A lone tryptophan sits in one of the helices of this small bacterial protein, a DNA-binding transcriptional regulator of the MerR family. It belongs to a site that also takes in the final helix and the tail of the chain, and the binder is an antibody Fv. Every structure and binding effect described here comes from computation, so however believable, each is a prediction and not a measurement.

The target: MGNDVTPLTLGNYLTVGEAAETLGVSRSTLRNWDKAGKLKPYRHPVNGYRLYSRNELETLLKVVQSTQ

The starting antibody: VH: QVQLVESGGGLVKPGGSLRLSCAASGFTFSKAAMNWVRQAPGKGLEWVGRIKSKARGGTTDHAAPVKGRFAISRDDSENTLYLQMNSLKTEDTAVYYCTTEDFNLGELLLSLFDVWGQGTMVTVSS VL: DIQMTQSPSSLSASVGDRVTITCRAGQSVDKLLNWYQQKPGKAPKLLIYAASYLQSGVPSRFSGSGSGTDFTLTISSLQREDFATYYCQQFYTGSSFGGGTKVEIK

Predicted starting complex, target first:
């Protein structure tokens, strides 16, 4: 059940874990991309945790589908 | 190193046929969508068509001016893209490029894998 | 086929100028739009993908913006090596290119 990739409508930002699941990569991959300047998250102003824009991740997924 | 090499261009009369080939190396051809793009001498770029990877259904799509006359196919075992051109017209005269853009999410890369061949010239003339 | 209208068709500018090139799609293409640079006798080179992402190895003076139907490529400070023709390309439905913008340096 649920074989269609339809993004959930939950706030504008995702945690590292949620972003990793969305992109199909590991959390460490996302952290490495941040360190390498490849995909830069926002930082939560209080705790410094990485926050990823849902719209940006959805755009990247559309690009992947169109180039494969 | 990544390379695309087109071949099969030449001079053909209107109404004729020609098959172009594009040999690929240095990347995972079977995972990439492949495109044909043409450029008439002194003119702009014109998309001809695309074939998706087998994993994405292997479907083809073509620009309106060539639909029904051109057919795109691929042979993943030979890393080769083909363009079959039938019922050729003088307006089909152009350099034909094969291209690919592969967006790799599995590595530390977020850039499109942008590769173009050198092109092969097709001249359709009486 | 989605028509892409690119403007201007040509322009002349001096080194150091800010250059703006626009591309308008006949219907929404979301952000699925690329910008290419082509120099005479060469294959095109990708500059910007998905409207606003800078391709690796492309100087930061190039930037892209827009979504839906209206898109802009900006060169913040034109350099001598930027003499070229620039194309937009949508890849939302099939694909199609704009007519090109030839940039000439005075």
């Amino acid at each position: 059940m649920g074989n269609d990739v339809t993004p959930l409508t939950l706030g504008n930002y995702l945690t590292v874990g949620e972003a990793a699941e969305t992109l199909g990569v590991s959390r460490s991959t996302l952290r490495n991309w941040d360190k390498a300047g490849k995909l830069k998250p926002y930082r939560h102003p209080v705790n410094g945790y990485r926050l990823y824009s849902r719209n940006e991740l959805e755009t990247l997924l559309k690009v992947v589908q169109s180039t494969q | 190193q990544v390379q695309l090499v087109e071949s099969g261009g030449g001079l053909v009369k209107p109404g004729g046929s020609l098959r172009l080939s594009c040999a690929a190396s240095g990347f995972t051809f079977s995972k990439a969508a492949m495109n044909w793009v043409r450029q008439a001498p002194g003119k702009g770029l014109e998309w001809v068509g695309r074939i998706k990877s087998k994993a994405r259904g292997g479907t083809t799509d073509h620009a309106a001016p060539v639909k029904g006359r051109f057919a795109i196919s691929r042979d993943d075992s030979e890393n080769t893209l083909y363009l079959q051109m039938n019922s050729l017209k003088t307006e089909d005269t152009a350099v034909y490029y094969c291209t690919t853009e592969d967006f790799n999410l599995g590595e530390l890369l977020l850039s499109l894998f942008d590769v173009w061949g050198q092109g092969t010239m097709v001249t359709v003339s009486s | 086929d989605i028509q892409m209208t690119q403007s201007p068709s040509s322009l002349s500018a001096s080194v150091g100028d800010r250059v703006t090139i626009t591309c308008r799609a006949g219907q929404s293409v979301d952000k699925l739009l690329n910008w290419y640079q082509q120099k005479p006798g060469k294959a095109p080179k990708l500059l910007i993908y998905a409207a606003s992402y800078l391709q690796s190895g492309v100087p930061s003076r190039f930037s892209g913006s827009g979504s839906g139907t209206d898109f802009t490529l900006t060169i913040s400070s034109l350099q001598r090596e930027d003499f070229a023709t620039y194309y937009c390309q949508q890849f939302y439905t099939g694909s199609s290119f704009g007519g090109g913008t030839k940039v000439e340096i005075k």

Residues are numbered sequentially along each chain, not by an antibody scheme. Antibody residues are marked heavy or light, and contact partners with no chain name belong to the target. At the start, heavy CDR-H3 reaches from the tryptophan, W33, across to L60, V63 and V64. Heavy CDR-H1 and CDR-H2 meet the tail at T67 and Q68, while the light chain lies along the final helix. Each design is built on and compared with the reference, the best design so far, and its mutations carry forward only if it takes over that role.

Does heavy L109I gain or lose affinity relative to the reference? Neither, according to the prediction, so the starting antibody stays. The leucine, in CDR-H3, rests against K38, whereas the isoleucine leaves K38 and only grazes W33. That nonpolar contact with the lysine seems to be dispensable.

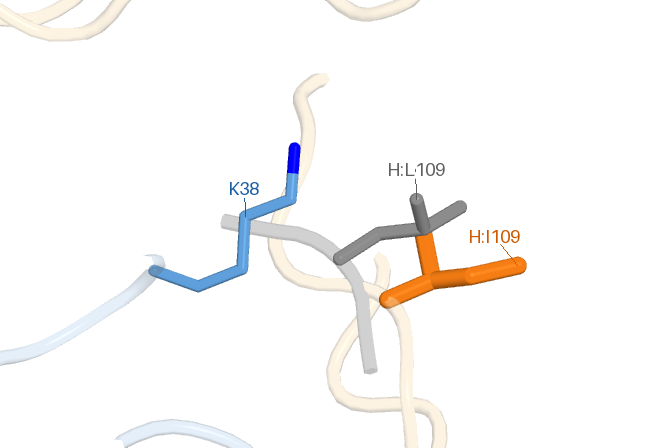
Heavy L109I beside K38, with the old side chain in gray, the new one in orange and target residues in blue. Here and below, any dashes link polar atoms that lie close in one sampled model; the text follows the consensus of the predictions, so the two can differ.

Does light A50N strengthen the antibody's hold on the target? No, predicted binding gets far weaker. The alanine, in CDR-L2, sits at the edge of T59 and V63. With asparagine there is no trustworthy model of the complex, so new contacts cannot be read. One plausible explanation is that a polar amide is poorly suited to a spot beside a valine, where it would shed water with little in return.

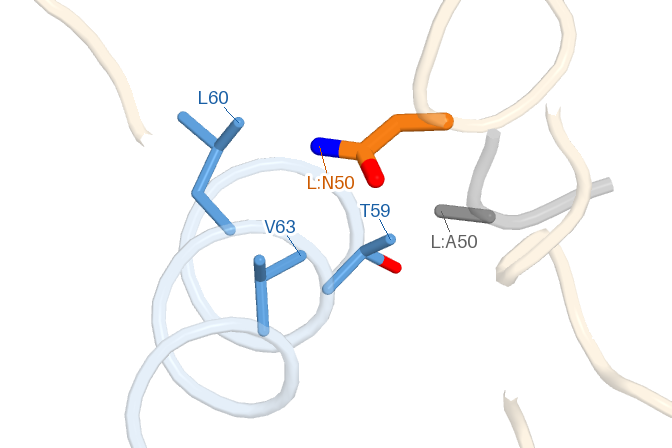
Light A50N with the target's T59, L60 and V63.

Does the antibody bind better with light F91G? No, it is predicted to bind far worse. The phenylalanine in CDR-L3 lies against V63 and S66, and the glycine version cannot be placed on the target with any certainty. Removing the whole side chain probably leaves a hollow and loosens the loop, though that does not mean only an aromatic ring will do.

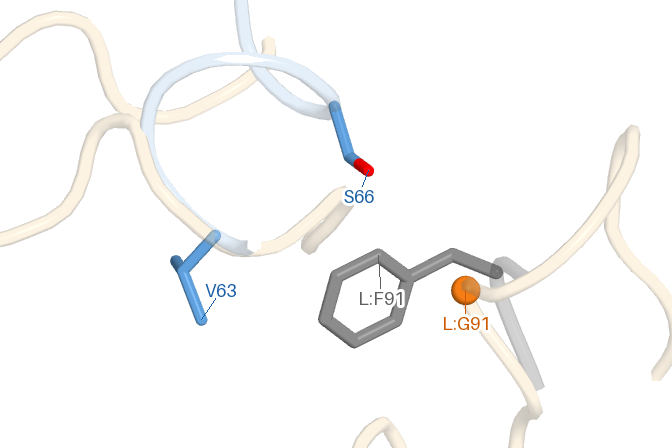
Light F91G near V63 and S66, with the variant laid onto the earlier design's pose.

Does heavy K52R raise binding? It does in the model, and this design becomes the reference. The lysine in CDR-H2 only brushes Q68, and the arginine brushes both Q65 and Q68. Elsewhere, light Y53 picks up L39, while heavy E101 and L112 ease away from T67 and heavy F103 loses its backbone hydrogen bond to it. Arginine's broad, hydrogen-donating tip may suit the glutamine-rich tail, but these contacts do not clearly explain the gain.

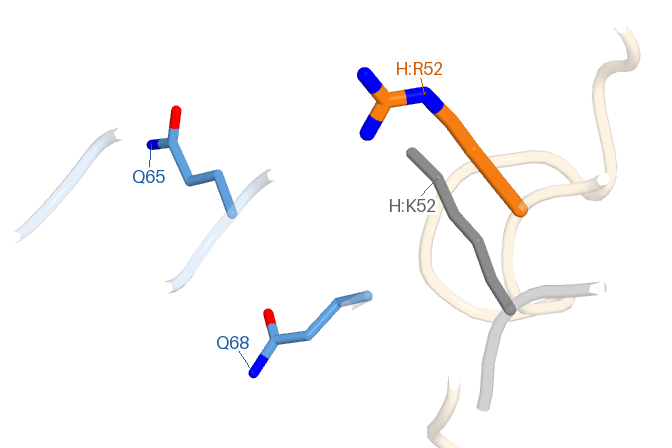
Heavy K52R with the target's Q65 and Q68.

Is heavy L108A an upgrade over the reference? Yes, it is a predicted upgrade, and it carries forward. In the reference this CDR-H3 leucine merely skims W33. The alanine hydrogen-bonds to W33 through its backbone, although heavy F103 loses contact with T67. Trimming an underused side chain may let the loop's main chain settle closer to the tryptophan.

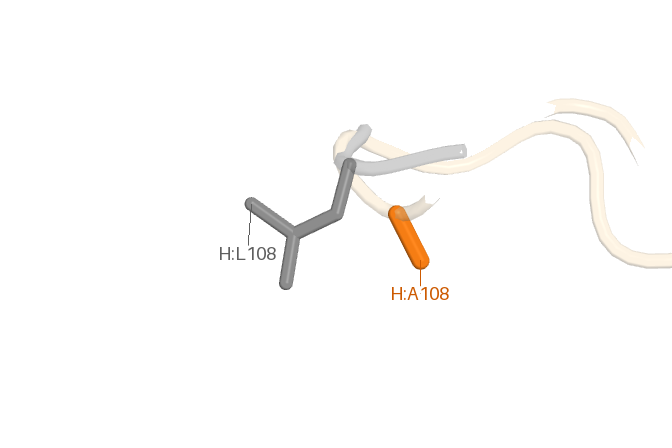
Heavy L108A, with no target residue close enough to be drawn.

Is affinity gained or lost with heavy L110G? The model says it is lost. This CDR-H3 leucine nestles against W33, K38 and L60, while glycine makes no lasting contact. A new hydrogen bond from heavy R52 to the backbone of Q65 does not make up the difference. Unlike the leucine at heavy 108, this one appears to do real work, covering a nonpolar patch formed by a ring, a leucine and a lysine's carbon chain.

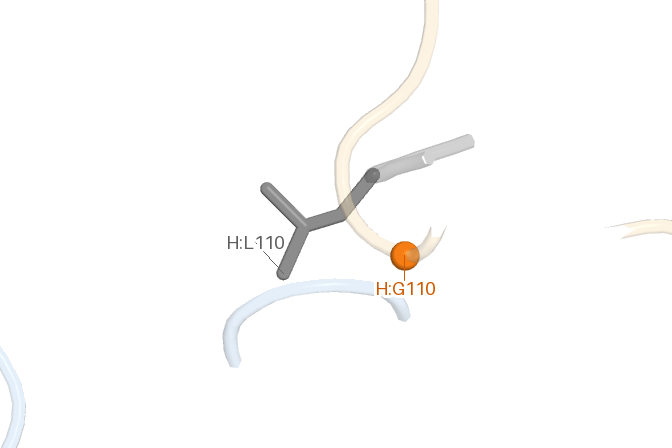
Heavy L110G with the old binder laid onto the new pose and no target residue near enough to draw.

Does heavy R56E tighten the grip? No, computed binding weakens. The CDR-H2 arginine both leans on Q68 and hydrogen-bonds to it. Glutamate keeps the touch but loses the bond, and although heavy E107 gains one to T29, the design still falls behind. Q68 ends the modelled chain, so a positive hydrogen-bond donor may be a better neighbor than an acid that could repel the terminal carboxylate.

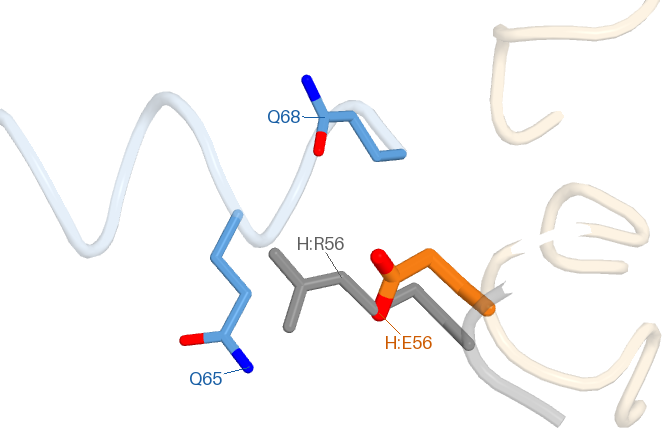
Heavy R56E alongside Q65 and Q68.

Is the target bound better with heavy S53L + F103L? No, the prediction is worse. The CDR-H2 serine makes hydrogen bonds to the backbone of Q68, and leucine replaces them with simple packing. Heavy A33 also loses its backbone bond to T67. In CDR-H3, the leucine at heavy 103 keeps the phenylalanine's partners, V63 and V64, and adds L60. Heavy R50 gains a bond to the S66 backbone, and light K31 and L32 reach T59 and V63 respectively. The loosened tail is a likely cost, but the two mutations cannot be judged separately.

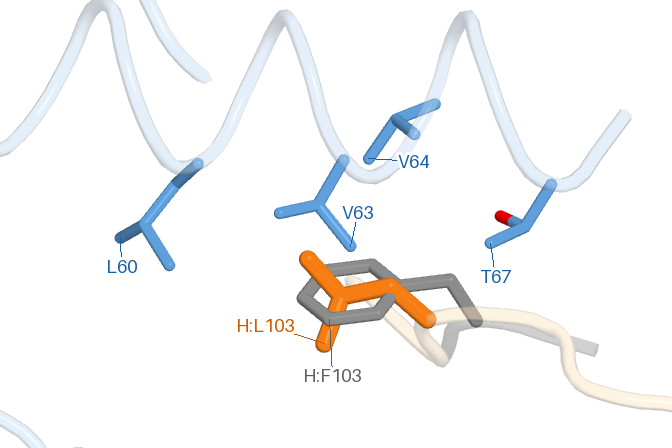
Heavy F103L with L60, V63, V64 and T67.

Does heavy F103S on its own raise binding? It doesn't; it lowers predicted binding sharply. The phenylalanine covers V63 and V64, whereas the serine offers just a backbone hydrogen bond to T67. A small polar side chain presumably leaves those valines uncovered, which points to this patch of the final helix as a hydrophobic anchor.

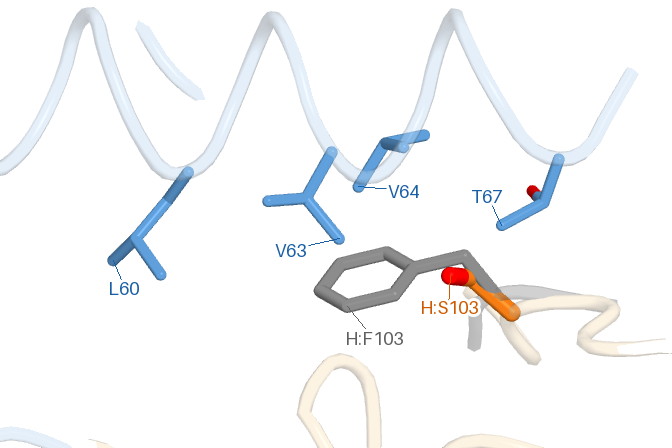
Heavy F103S with the target's L60, V63, V64 and T67.

Is heavy E101H + heavy E107D + heavy L109S + light K31R a step up from the reference? Yes, a predicted step up, and all four mutations are kept. The contacts say little about why. Before and after, heavy 101 only grazes T67, heavy 107 grazes T29, and light 31, in CDR-L1, grazes T59. Heavy 109 gives up K38 for a faint touch of W33, much as the isoleucine did. Polar residues may be comfortable at these fringe positions, but no single mutation can take the credit.

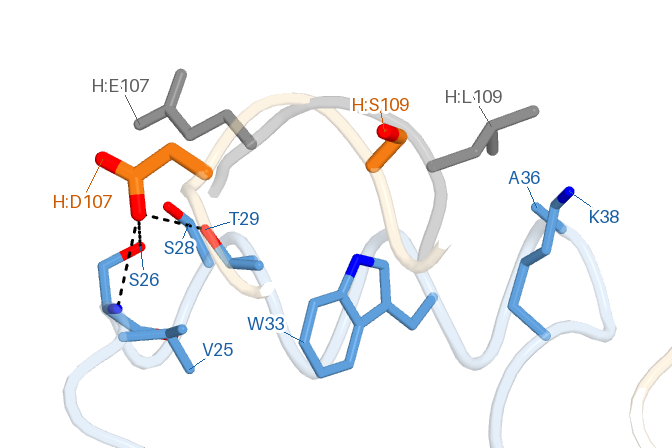
Heavy E107D + L109S among target residues including T29, W33, A36 and K38.

Does heavy S53N gain or lose affinity? Computed affinity stays about level, so the serine remains. Asparagine preserves the serine's hydrogen bonds to the Q68 backbone and adds some packing against that residue. Set beside the leucine design, this suggests that keeping the hydrogen bonds matters more than extra contact.

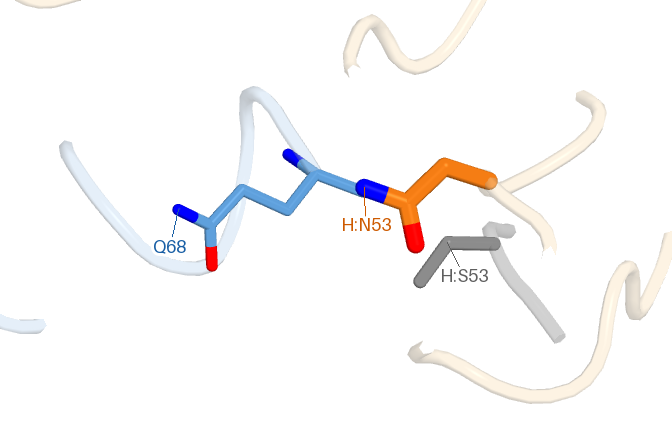
Heavy S53N next to Q68.

Does heavy F103V + heavy L112T + light D30Y + light L32I strengthen the hold? No, modelled binding gets weaker. Valine at heavy 103 reaches only V64, where phenylalanine spans L60, V63 and V64 in this reference. Threonine at heavy 112 loses the leucine's faint contact with V63 and T67. In CDR-L1, tyrosine cannot form the aspartate's salt bridge to K62, while isoleucine keeps the leucine's contact with K62 and adds V63. Heavy S109 and light Y49 gain hydrogen bonds to K38 and light R31 settles on T59, but light Y53 lets go of L39 and E56. The smaller anchor and the missing charge pair are both suspects, though neither is isolated.

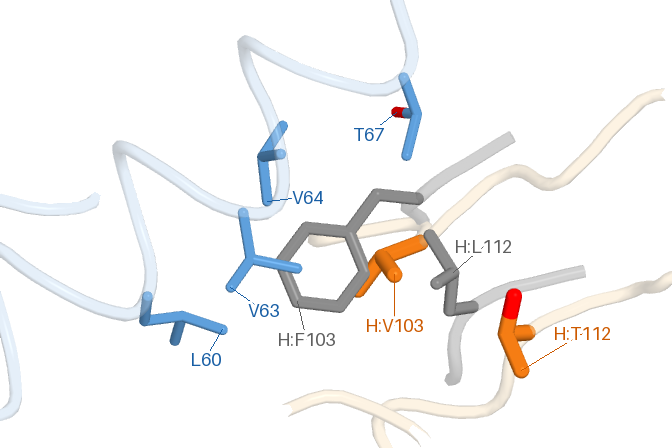
Heavy F103V + L112T with L60, V63, V64 and T67.

Does the antibody bind better with heavy L112M? No, it is predicted to bind about the same, and the leucine stays. Both side chains hover at the edge of V63 and T67 from CDR-H3. Heavy A108 shows its backbone bond to W33 again and light R31 meets T59, without apparent benefit. One flexible nonpolar residue seems as good as the other here.

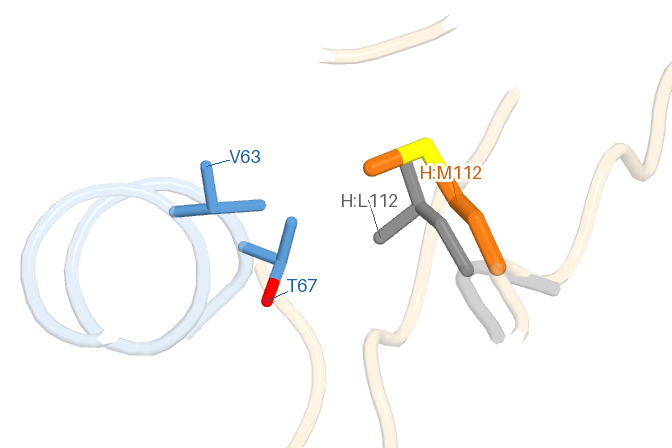
Heavy L112M near V63 and T67.

Does light A50V + F91L raise binding? It does in the prediction, and this design is the new reference. Valine sits snugly against V63, which alanine only brushed. Leucine at light 91 gives up the phenylalanine's packing with V63 and S66, retaining just a faint touch of S66. Light D30 gains packing and a hydrogen bond with T59, and heavy S109 bonds to K38 through its backbone, while light Y53 leaves L39 and E56. Given the asparagine result, light 50 appears to prefer nonpolar side chains, although the gain here belongs to the pair.

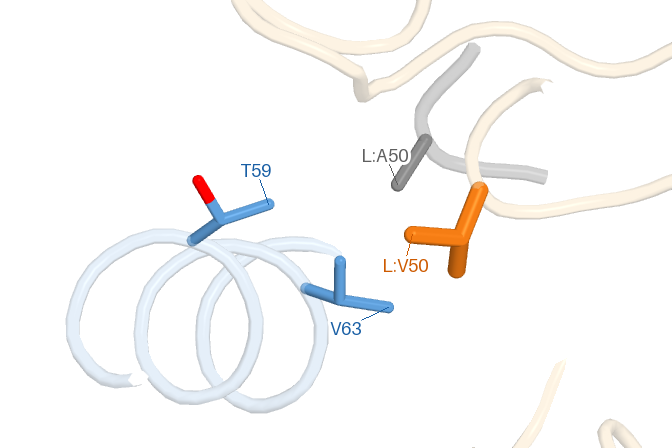
Light A50V with the target's T59 and V63.

Is light L32F an upgrade? No, it is a predicted downgrade. Leucine and phenylalanine both lie against K62 and V63, so the difference shows up elsewhere. Light D30 loses its salt bridge to K62 and its packing with T59, and heavy L105 loses L23, while light L54 gains a backbone bond to K38. The larger ring may shift the antibody enough to spoil its neighbors' contacts.

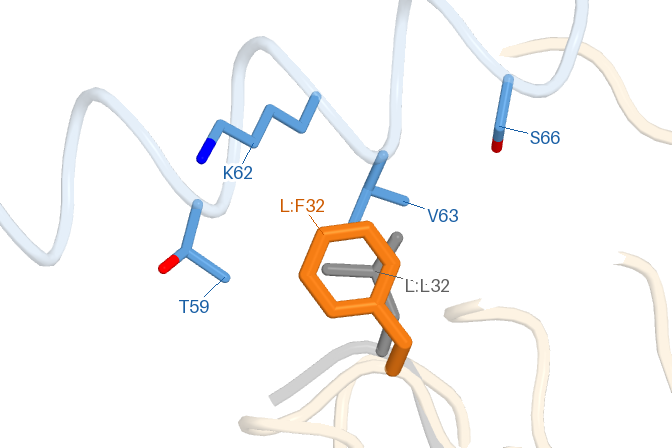
Light L32F with T59, K62, V63 and S66.

Does light L91F + S95T gain or lose affinity? Neither, as modelled, so the reference stands. Phenylalanine restores the packing with V63 and S66 that leucine largely lacks, and light 95, also in CDR-L3, makes no lasting contact as serine or threonine. Light 91 therefore seems to accept either large nonpolar side chain, which hints that light A50V drove the earlier gain.

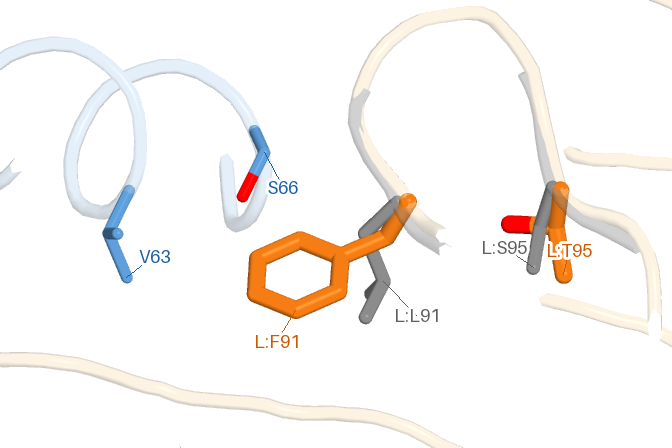
Light L91F + S95T with the target's V63 and S66.

The best design overall is the one that introduced light A50V + F91L. It also carries light K31R and heavy K52R + E101H + E107D + L108A + L109S. It is predicted to bind far better than the starting antibody, with moderate confidence in the modelled interface.

Its sequence: VH: QVQLVESGGGLVKPGGSLRLSCAASGFTFSKAAMNWVRQAPGKGLEWVGRIRSKARGGTTDHAAPVKGRFAISRDDSENTLYLQMNSLKTEDTAVYYCTTHDFNLGDASLSLFDVWGQGTMVTVSS VL: DIQMTQSPSSLSASVGDRVTITCRAGQSVDRLLNWYQQKPGKAPKLLIYVASYLQSGVPSRFSGSGSGTDFTLTISSLQREDFATYYCQQLYTGSSFGGGTKVEIK

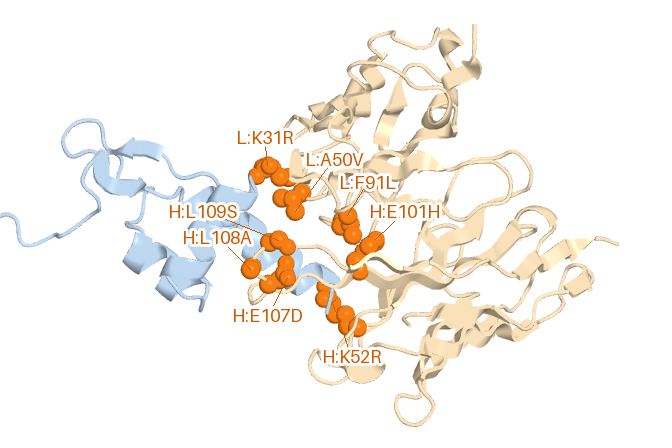
The whole final complex, with the target in pale blue, the antibody in pale orange and side chains that differ from the start as orange spheres.

The predictions favor, first, nonpolar cover for the patch running from W33 to L60, V63 and V64. Phenylalanine at heavy 103 and leucine at heavy 110 appear to anchor it, with heavy L105 alongside. The light chain completes the cover around V63, with a small nonpolar residue such as valine at light 50, leucine at light 32, and leucine or phenylalanine at light 91.

Around that core, the models favor polar partners. The tail is held by backbone hydrogen bonds from heavy A33 and S53, with asparagine also tolerated at heavy 53, and by arginines at heavy 52 and 56. Aspartate at light 30 pairs with K62. The stretch from heavy 107 to 109 does well with short side chains, its backbone bonding to W33 and K38.

The predictions argue against shrinking heavy 103, stripping heavy 110 or light 91 to glycine, placing a polar amide at light 50, putting an acid at heavy 56, or crowding light 32 with an aromatic ring. Extra contacts alone earn little in these models, especially when they come at the expense of the anchors, the tail's hydrogen bonds or the salt bridge.